The difficulty at this site is that greasy and charged side chains lie close together. The target is a DNA-binding response regulator from the Chryseobacterium group, possibly just one domain of it. The surface in question combines a helix, the chain's tail and an extended stretch near its start, and it offers aliphatic and aromatic patches broken up by lysine, arginine and glutamate. A binder has to cover the greasy parts without burying a charge that has no partner, and it has to satisfy the exposed polar groups around them. The binder here is a nanobody, a single antibody domain that makes most of its contacts through three loops, CDR1, CDR2 and CDR3. Every structure and every verdict below came from computation, and none has been tested at the bench.

Target sequence: MKVETFSKNTNQKPINISKREREIIKLYCEGNEVKKIASLLNISEFTVKSHLKNIYKKLGVRNARELSSYFENFS

Starting nanobody: QVQLVESGGGLVQAGGSLRLSCAASGYIDNIISIGWYRQAPGKERELVAGINLVLDRIYYADSVKGRFTISRDNAKNTVYLQMNSLKPEDTAVYYCAASLFNNPGLLYWGQGTQVTVSS

This is the structural model for those sequences.
Amino acid sequence: MKVETFSKNTNQKPINISKREREIIKLYCEGNEVKKIASLLNISEFTVKSHLKNIYKKLGVRNARELSSYFENFS
Amino acid sequence: QVQLVESGGGLVQAGGSLRLSCAASGYIDNIISIGWYRQAPGKERELVAGINLVLDRIYYADSVKGRFTISRDNAKNTVYLQMNSLKPEDTAVYYCAASLFNNPGLLYWGQGTQVTVSS
Repeated sequence: MKVETFSKNTNQKPINISKREREIIKLYCEGNEVKKIASLLNISEFTVKSHLKNIYKKLGVRNARELSSYFENFS
Repeated sequence: QVQLVESGGGLVQAGGSLRLSCAASGYIDNIISIGWYRQAPGKERELVAGINLVLDRIYYADSVKGRFTISRDNAKNTVYLQMNSLKPEDTAVYYCAASLFNNPGLLYWGQGTQVTVSS
């Protein structure tokens, strides 16, 4: 079955996920705590939390569980 | 918008190999994952292999484990499916499909490429 882009509405715009945000998504979804992510990336815990807040807003998710579920269907 | 173009299909004898390519263009930084699906006549389309480009996770269906290998070439924005030890049961149209950040529940499909494995 082929699926067109949202066929009736062409206003769909890409979500802009920065390189740093992708790094944080990966580490967070691997189960790392904020403190460990901050250490691995050599940034403050405050900065990691700020990135997570922005990620949540961009993806329309409310918490870590919803973030992980965002990527769980294989595709 | 993302576009996907498959290539590499064809006719091959049982036991042979083929490599499929899925070349992505457009908003490629918006891709979460690329999967290879196949559909044999009279059957439902099924996922056979996939790669999550954000989480660096790879999936294989049990029917192809050990025979098929998915890989990527980031410089060419291309995902490959190496199909070894092919069987007549692998005969199908093979599609690549992408999931995007802006709508992860919706797949964007390529046109498909025919793979035919003769006895």

Residues are numbered sequentially along each chain, not by an antibody scheme. In the starting model, CDR2 lay over the target's helix: Val54 touched target Ile25 and Phe71, Leu55 touched Cys29 and Phe71, and Asp56 paired with the oppositely charged Lys26. In CDR3, Phe101 sat among target Ile15, Ile17, Leu59 and Phe71. In CDR1, Tyr27 and Asn30 rested on target Pro14, while Ile32 met Tyr70 and Phe71.

The first round tried Leu106Asp in CDR3, where the leucine made only light contact with target Glu4 and Phe6. Predicted binding was about the same, so the starting design remained the best design so far. The aspartate had no lasting contact with the target, and the modelled pose moved somewhat. The leucine had probably been contributing little, which would explain why a charged replacement cost little.

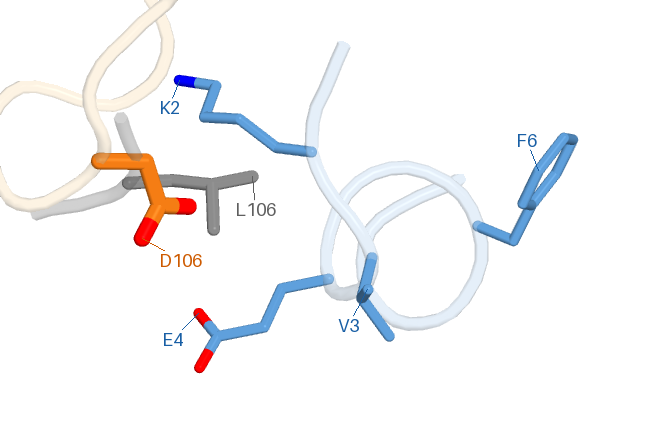
Leu106Asp beside target Lys2, Val3, Glu4 and Phe6, with the old side chain in gray, the new one in orange and the target in blue. Each close-up shows one of several predicted models, with close polar atoms joined by dashes; the text counts only contacts that most of the models share.

The next round made two changes in CDR2, Leu55Asp and Arg57Gln. Leu55 lay against target Cys29 and Phe71, and Arg57 made slight contact with Cys29. The pair was predicted to bind far more weakly and was dropped. The model did not settle on a reliable pose, so the new contacts cannot be read. An acid is poorly suited to a greasy contact, which may be part of the reason, but the two changes were not separated.

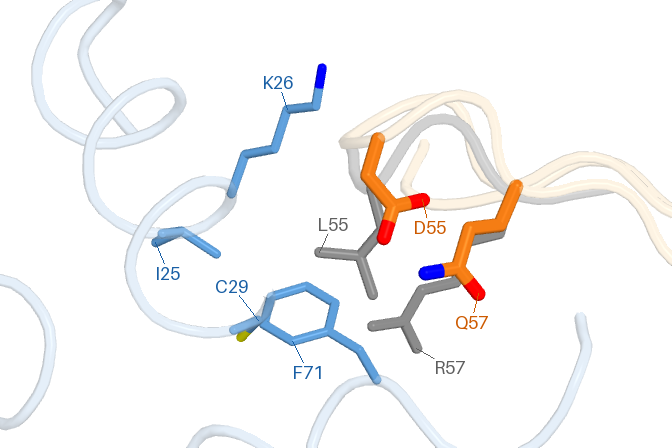
Leu55Asp and Arg57Gln, laid onto the earlier design's pose, near target Ile25, Lys26, Cys29 and Phe71.

Position 55 changed again in the following round, this time as Leu55Tyr, together with Tyr27Phe in CDR1. Tyr27 had rested on target Pro14, and Leu55 still covered Cys29 and Phe71. By the score the double change was inferior, and it was not kept. Again no trustworthy pose emerged. Tyrosine is bulkier than leucine and carries a hydroxyl, so it may have fitted poorly, though the change at Tyr27 could also have contributed.

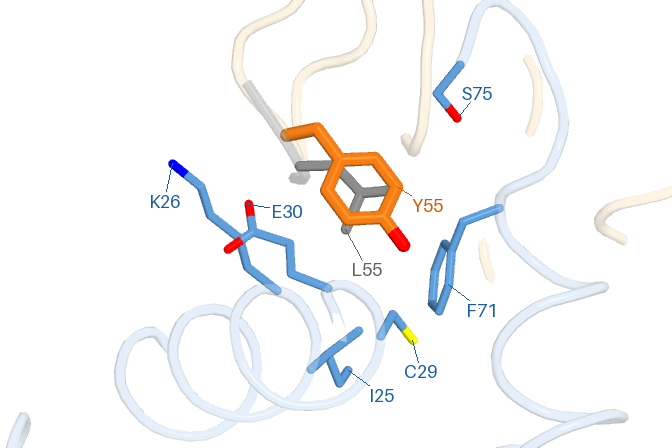
Leu55Tyr near target Ile25, Lys26, Cys29, Glu30, Phe71 and Ser75.

Asn30Ile came next, replacing a polar CDR1 residue that lay against target Pro14. Predicted binding was essentially level, and the best design so far stayed in place. The isoleucine still lay against Pro14, although the pose shifted. Proline offers a largely nonpolar surface that either side chain can rest on, a plausible reason for the small effect.

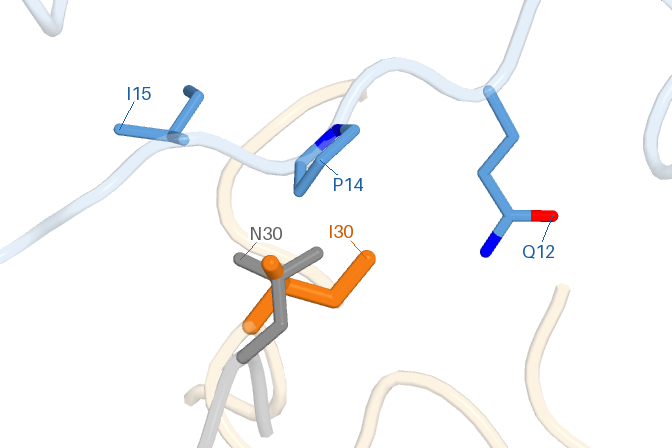
Asn30Ile near target Gln12, Pro14 and Ile15.

In the round after that, Asn52Leu was made in CDR2. In the starting model this asparagine made only light contact with target Phe71 and Phe74. The leucine version was predicted to bind more weakly and was set aside. With no dependable pose for the variant, and so little contact beforehand, the contacts do not explain the loss.

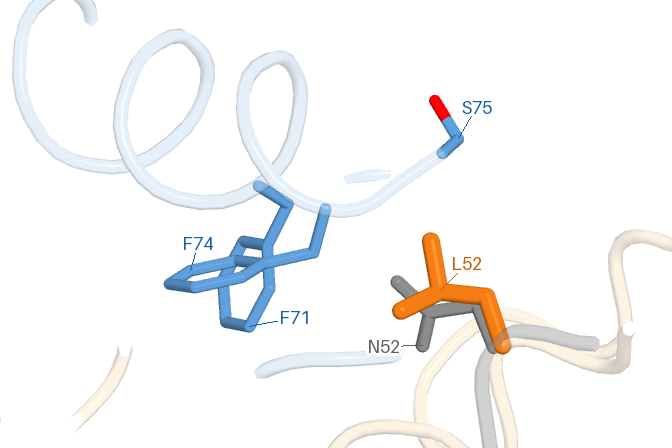
Asn52Leu near target Phe71, Phe74 and Ser75.

Its neighbor was altered next, as Leu53Met. The leucine had no lasting contact with the target. The score hardly moved, and the change was not carried forward. Methionine made no lasting contact either, despite a shift in pose. Exchanging one nonpolar side chain for another away from the target would be expected to matter little.

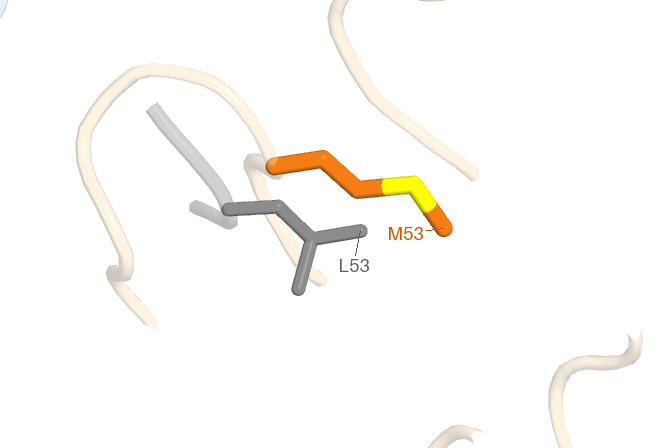
Leu53Met in CDR2, with no target residue close enough to be drawn.

Phe101Leu moved the work back to CDR3. The phenylalanine packed against target Ile15, Ile17, Leu59 and Phe71, while its backbone hydrogen-bonded to Tyr70. Predicted binding was stronger with leucine, which became part of the best design so far. Leu101 kept the backbone bond to Tyr70 and its contacts with Ile17 and Phe71, but lost those with Ile15 and Leu59. Elsewhere, the side chain of Arg57 gained a hydrogen bond to the backbone of target Cys29. Fewer greasy contacts do not in themselves explain a gain; perhaps the smaller side chain was easier to accommodate.

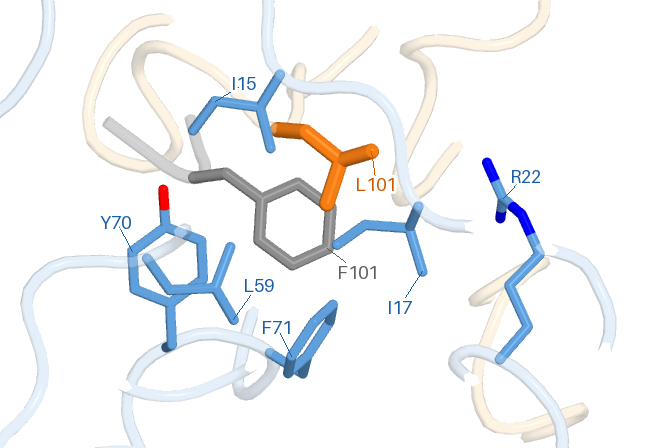
Phe101Leu near target Ile15, Ile17, Arg22, Leu59, Tyr70 and Phe71.

Two changes followed together, Val54Phe in CDR2 and Ser99Thr in CDR3. At this stage Val54 touched target Phe71, and Ser99 hydrogen-bonded to Asn73. The pair was superior by the score and was carried forward. Phe54 now reached target Ile17, Arg22, Ile25 and Phe71, whereas Thr99 had no lasting contact. Leu101 exchanged Ile17 for Ile15, and Arg57 lost its bond to Cys29. The larger aromatic surface at 54 is a likely source of the gain, but this round alone cannot divide the credit.

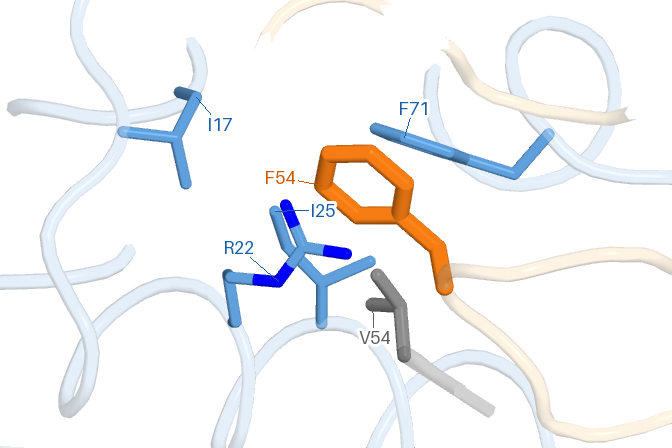
Val54Phe near target Ile17, Arg22, Ile25 and Phe71.

Pro104Trp and Leu107Gln were then tried in CDR3. Pro104 lay against target Tyr70, and Leu107 had no lasting contact. Predicted binding was far weaker, and the best design so far was unchanged. Trp104 still met Tyr70, and Leu101 now touched it as well, but Asn102 lost its contact with target Gln12 as the pose shifted. Tryptophan's much greater bulk may have disturbed the loop, although the Leu107 change cannot be excluded.

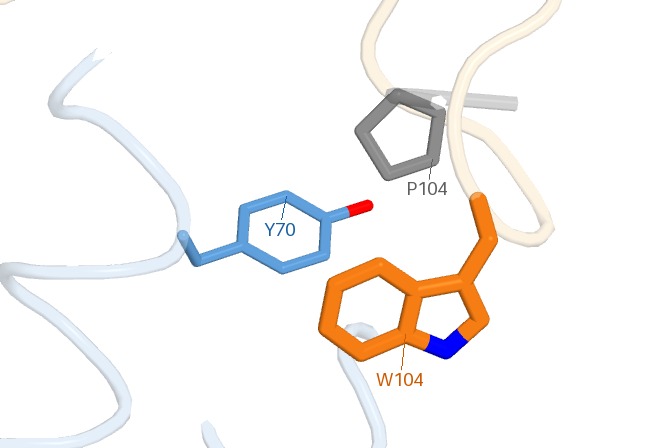
Pro104Trp at target Tyr70, with the old binder laid onto the new pose.

Phe54Ile tested position 54 alone, against the phenylalanine that touched target Ile17, Arg22, Ile25 and Phe71. It was predicted to bind more weakly and was dropped. Isoleucine kept only Phe71 from that set, although Leu101 regained Ile17. The smaller, nonaromatic side chain probably covers too little of the surface. With everything else held fixed, phenylalanine was the better of the two here.

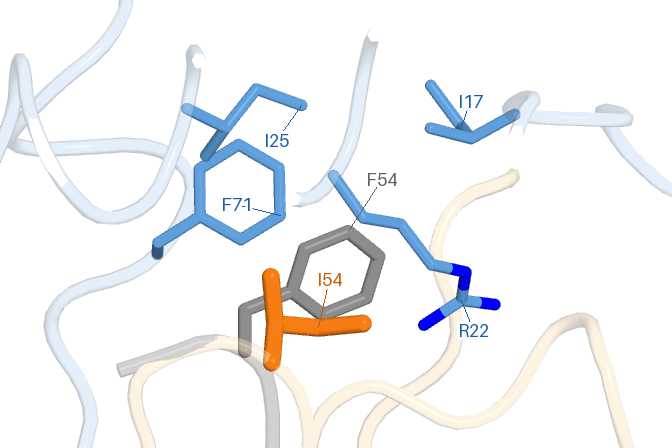
Phe54Ile near target Ile17, Arg22, Ile25 and Phe71.

The same position changed once more as Phe54Val, now with Asp56Pro. Asp56 lay against target Lys26. The double change was far inferior by the score and went no further. It gave no reliable pose. Valine is smaller than phenylalanine, and proline removes a negative charge beside a lysine; either could have hurt, and their shares are unknown.

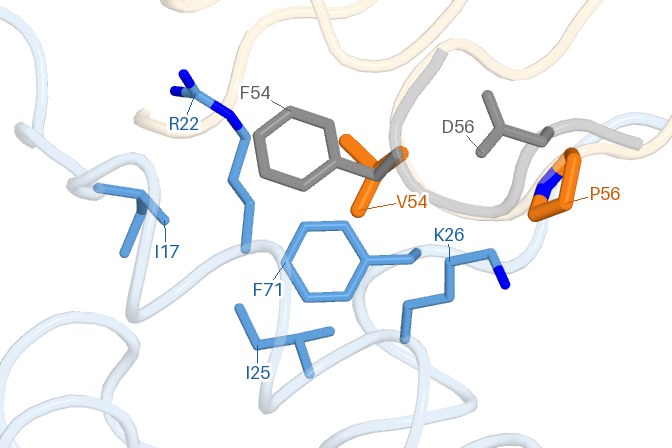
Phe54Val and Asp56Pro near target Ile17, Arg22, Ile25, Lys26 and Phe71.

Asn102Gln followed in CDR3. The asparagine packed against target Gln12 and Ile15, and its side chain hydrogen-bonded to the backbone of Gln12. Glutamine was predicted to bind more tightly, and it joined the best design so far. It kept both packing contacts and now hydrogen-bonded to the backbone of Lys13 instead. The pose shifted, and binder Gln1 gained a hydrogen bond to target Asn9. The likely reason is that glutamine keeps the same amide group on a longer side chain.

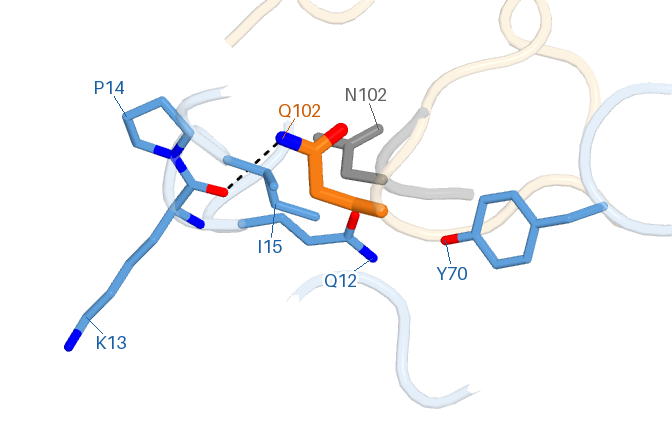
Asn102Gln near target Gln12, Lys13, Pro14, Ile15 and Tyr70.

Gly105Arg placed a long, positively charged side chain in CDR3 where the glycine had no lasting contact. Predicted binding did not change appreciably, so the glycine stayed. Arg105 found no steady partner on the target, and the bond between Gln1 and target Asn9 disappeared. A charge without a partner would not be expected to help.

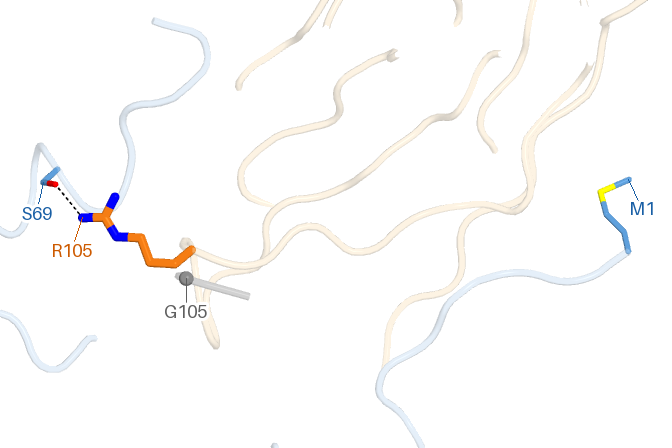
Gly105Arg near target Met1 and Ser69.

Ser33Tyr and Gly35Ser were introduced together in CDR1. Ser33 hydrogen-bonded to target Asn73 and lay against Phe74; Gly35 only grazed Phe74. The pair came out weaker in the prediction and was not adopted. Yet Tyr33 packed on Asn73 and Phe74 and hydrogen-bonded to the backbone of Phe71, Glu72, Asn73 and Phe74. Against that, the bonds from Gln1 to Asn9 and from Asn52 to Asn73 were lost. The bulkier tyrosine may have displaced good neighbors, but the contacts do not settle the matter.

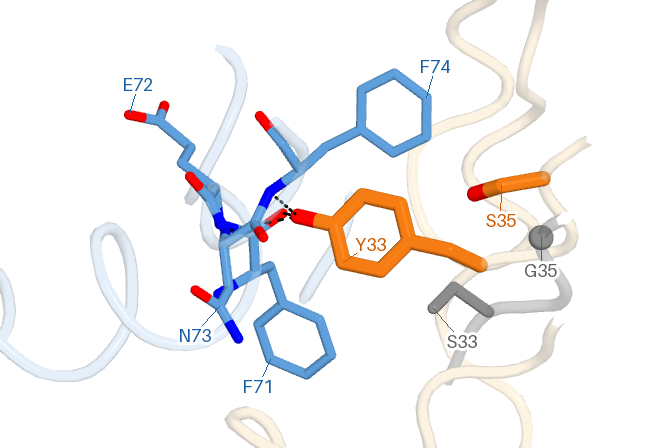
Ser33Tyr and Gly35Ser near target Phe71, Glu72, Asn73 and Phe74.

Ile51Thr changed a CDR2 residue that lightly touched target Phe74. The result was a near tie, and the isoleucine was retained. Threonine touched Phe74 just as lightly, while the bond from Gln1 to Asn9 was lost. So slight a contact probably leaves little to gain or lose.

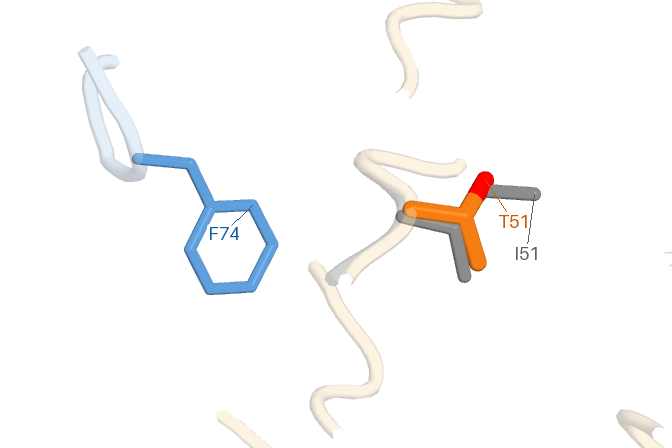
Ile51Thr near target Phe74.

Leu55Asn was then paired with Leu106Asp. Leu55 still covered target Cys29 and Phe71, and Leu106 lightly touched Thr5. Predicted binding was much weaker, and neither change was kept. Asn55 made only light contacts, with Lys26, Glu30, Phe71 and Ser75, and Asp106 made none that lasted. Since Leu106Asp alone had cost little in the starting design, the loss of greasy contact at 55 is the likelier cause, though the background had changed.

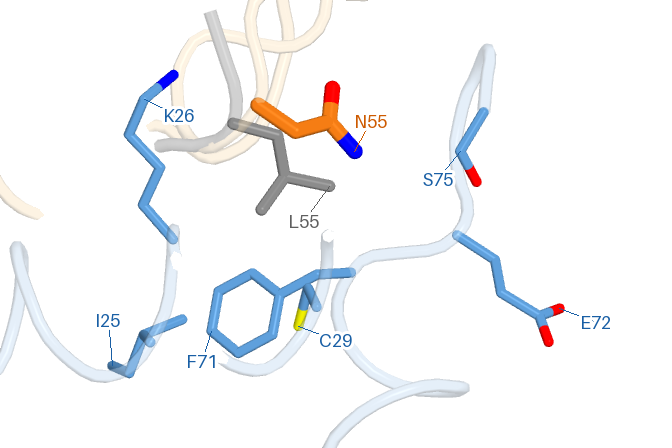
Leu55Asn near target Ile25, Lys26, Cys29, Phe71, Glu72 and Ser75.

Asn52Leu was tried again, now in the improved design, where the asparagine side chain hydrogen-bonded to target Asn73 and to the backbone of Phe71. This time the change was predicted to weaken binding greatly, and it was rejected. Leu52 packed on Glu72 and Phe74 instead. The bonds from Ser33 to Asn73 and from the Leu53 backbone to Arg22 also went, as did the Asp56 salt bridge with Lys26. Leucine cannot hydrogen-bond through its side chain, which probably accounts for part of the loss.

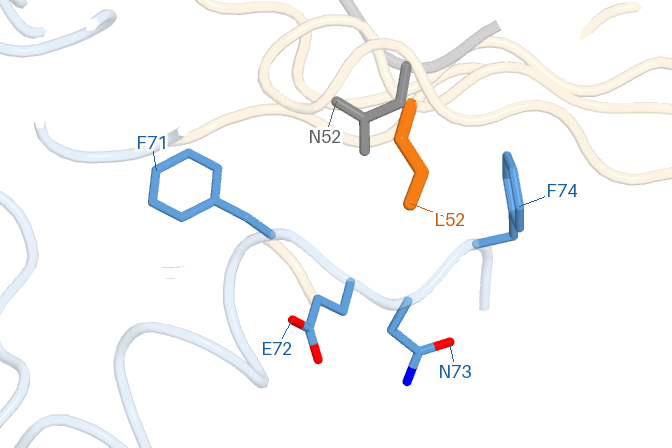
Asn52Leu near target Phe71, Glu72, Asn73 and Phe74.

Ser33Thr and Pro104Tyr were made together. Ser33 bonded to target Asn73 and touched Phe74; Pro104 lay on Tyr70. The combination was inferior by the score, leaving the best design so far as it stood. Thr33 packed on Asn73 and Phe74 without the hydrogen bond, while Tyr104 packed on Ser69 and Tyr70 and bonded to the Ser69 backbone. The bonds from Gln1 to Asn9 and Asn52 to Asn73 were lost, as was the Asp56 salt bridge. Those polar losses may outweigh the new contacts, but neither change can be blamed alone.

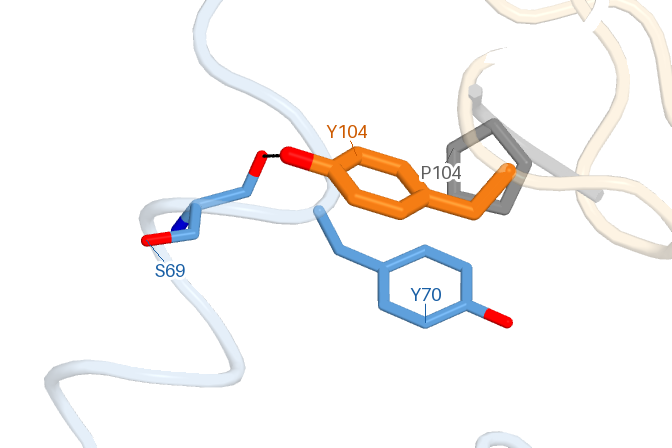
Pro104Tyr near target Ser69 and Tyr70.

The overall best was therefore the design from the Asn102Gln round. It differs from the start by Val54Phe, Ser99Thr, Phe101Leu and Asn102Gln, and its predicted binding is far stronger, with a confidently modelled interface.

Final nanobody: QVQLVESGGGLVQAGGSLRLSCAASGYIDNIISIGWYRQAPGKERELVAGINLFLDRIYYADSVKGRFTISRDNAKNTVYLQMNSLKPEDTAVYYCAATLLQNPGLLYWGQGTQVTVSS

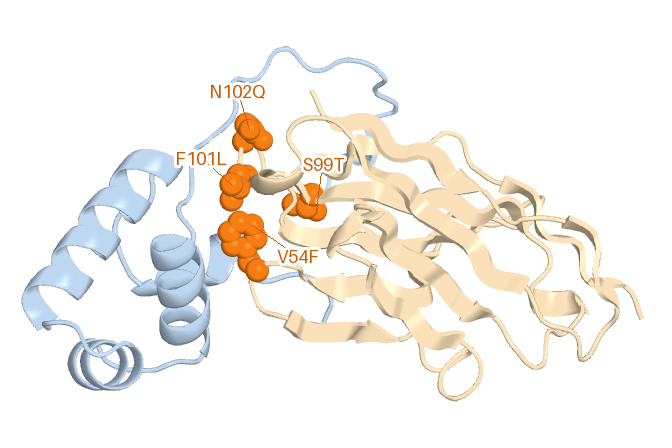
The whole final complex, target in pale blue and binder in pale orange, with the side chains that differ from the start shown as orange spheres.

For this target, the predictions favor a greasy CDR2 face over the helix and the tail. Position 54 wants a large aromatic: phenylalanine beat isoleucine in a direct comparison, although its original gain over valine came together with Ser99Thr. Position 55 favors leucine, against target Cys29 and Phe71. Aspartate, tyrosine and asparagine all fared worse there, but always alongside a second change. Between these contacts and the tail, Asn52 should stay polar, since leucine alone lost in both backgrounds.

In CDR3, leucine at 101 was favored over phenylalanine, so more bulk is not always better. Glutamine at 102 was favored over asparagine and suits the polar backbone near target Lys13. Pro104, against Tyr70, and Ser33, facing Asn73, are best left alone for now, because larger replacements lost at both, though only in combinations. Asp56 makes chemical sense opposite Lys26, but it was never tested by itself.

Positions 30, 51, 53, 105 and 106 tolerated the single changes tried, so they offer room to adjust other properties, with the caution that some were tested only in the starting design. What the predictions advise against is putting acidic or polar groups over the Cys29 and Phe71 patch, replacing Asn52 with a greasy side chain, and assuming that added contacts will make up for lost polar bonds.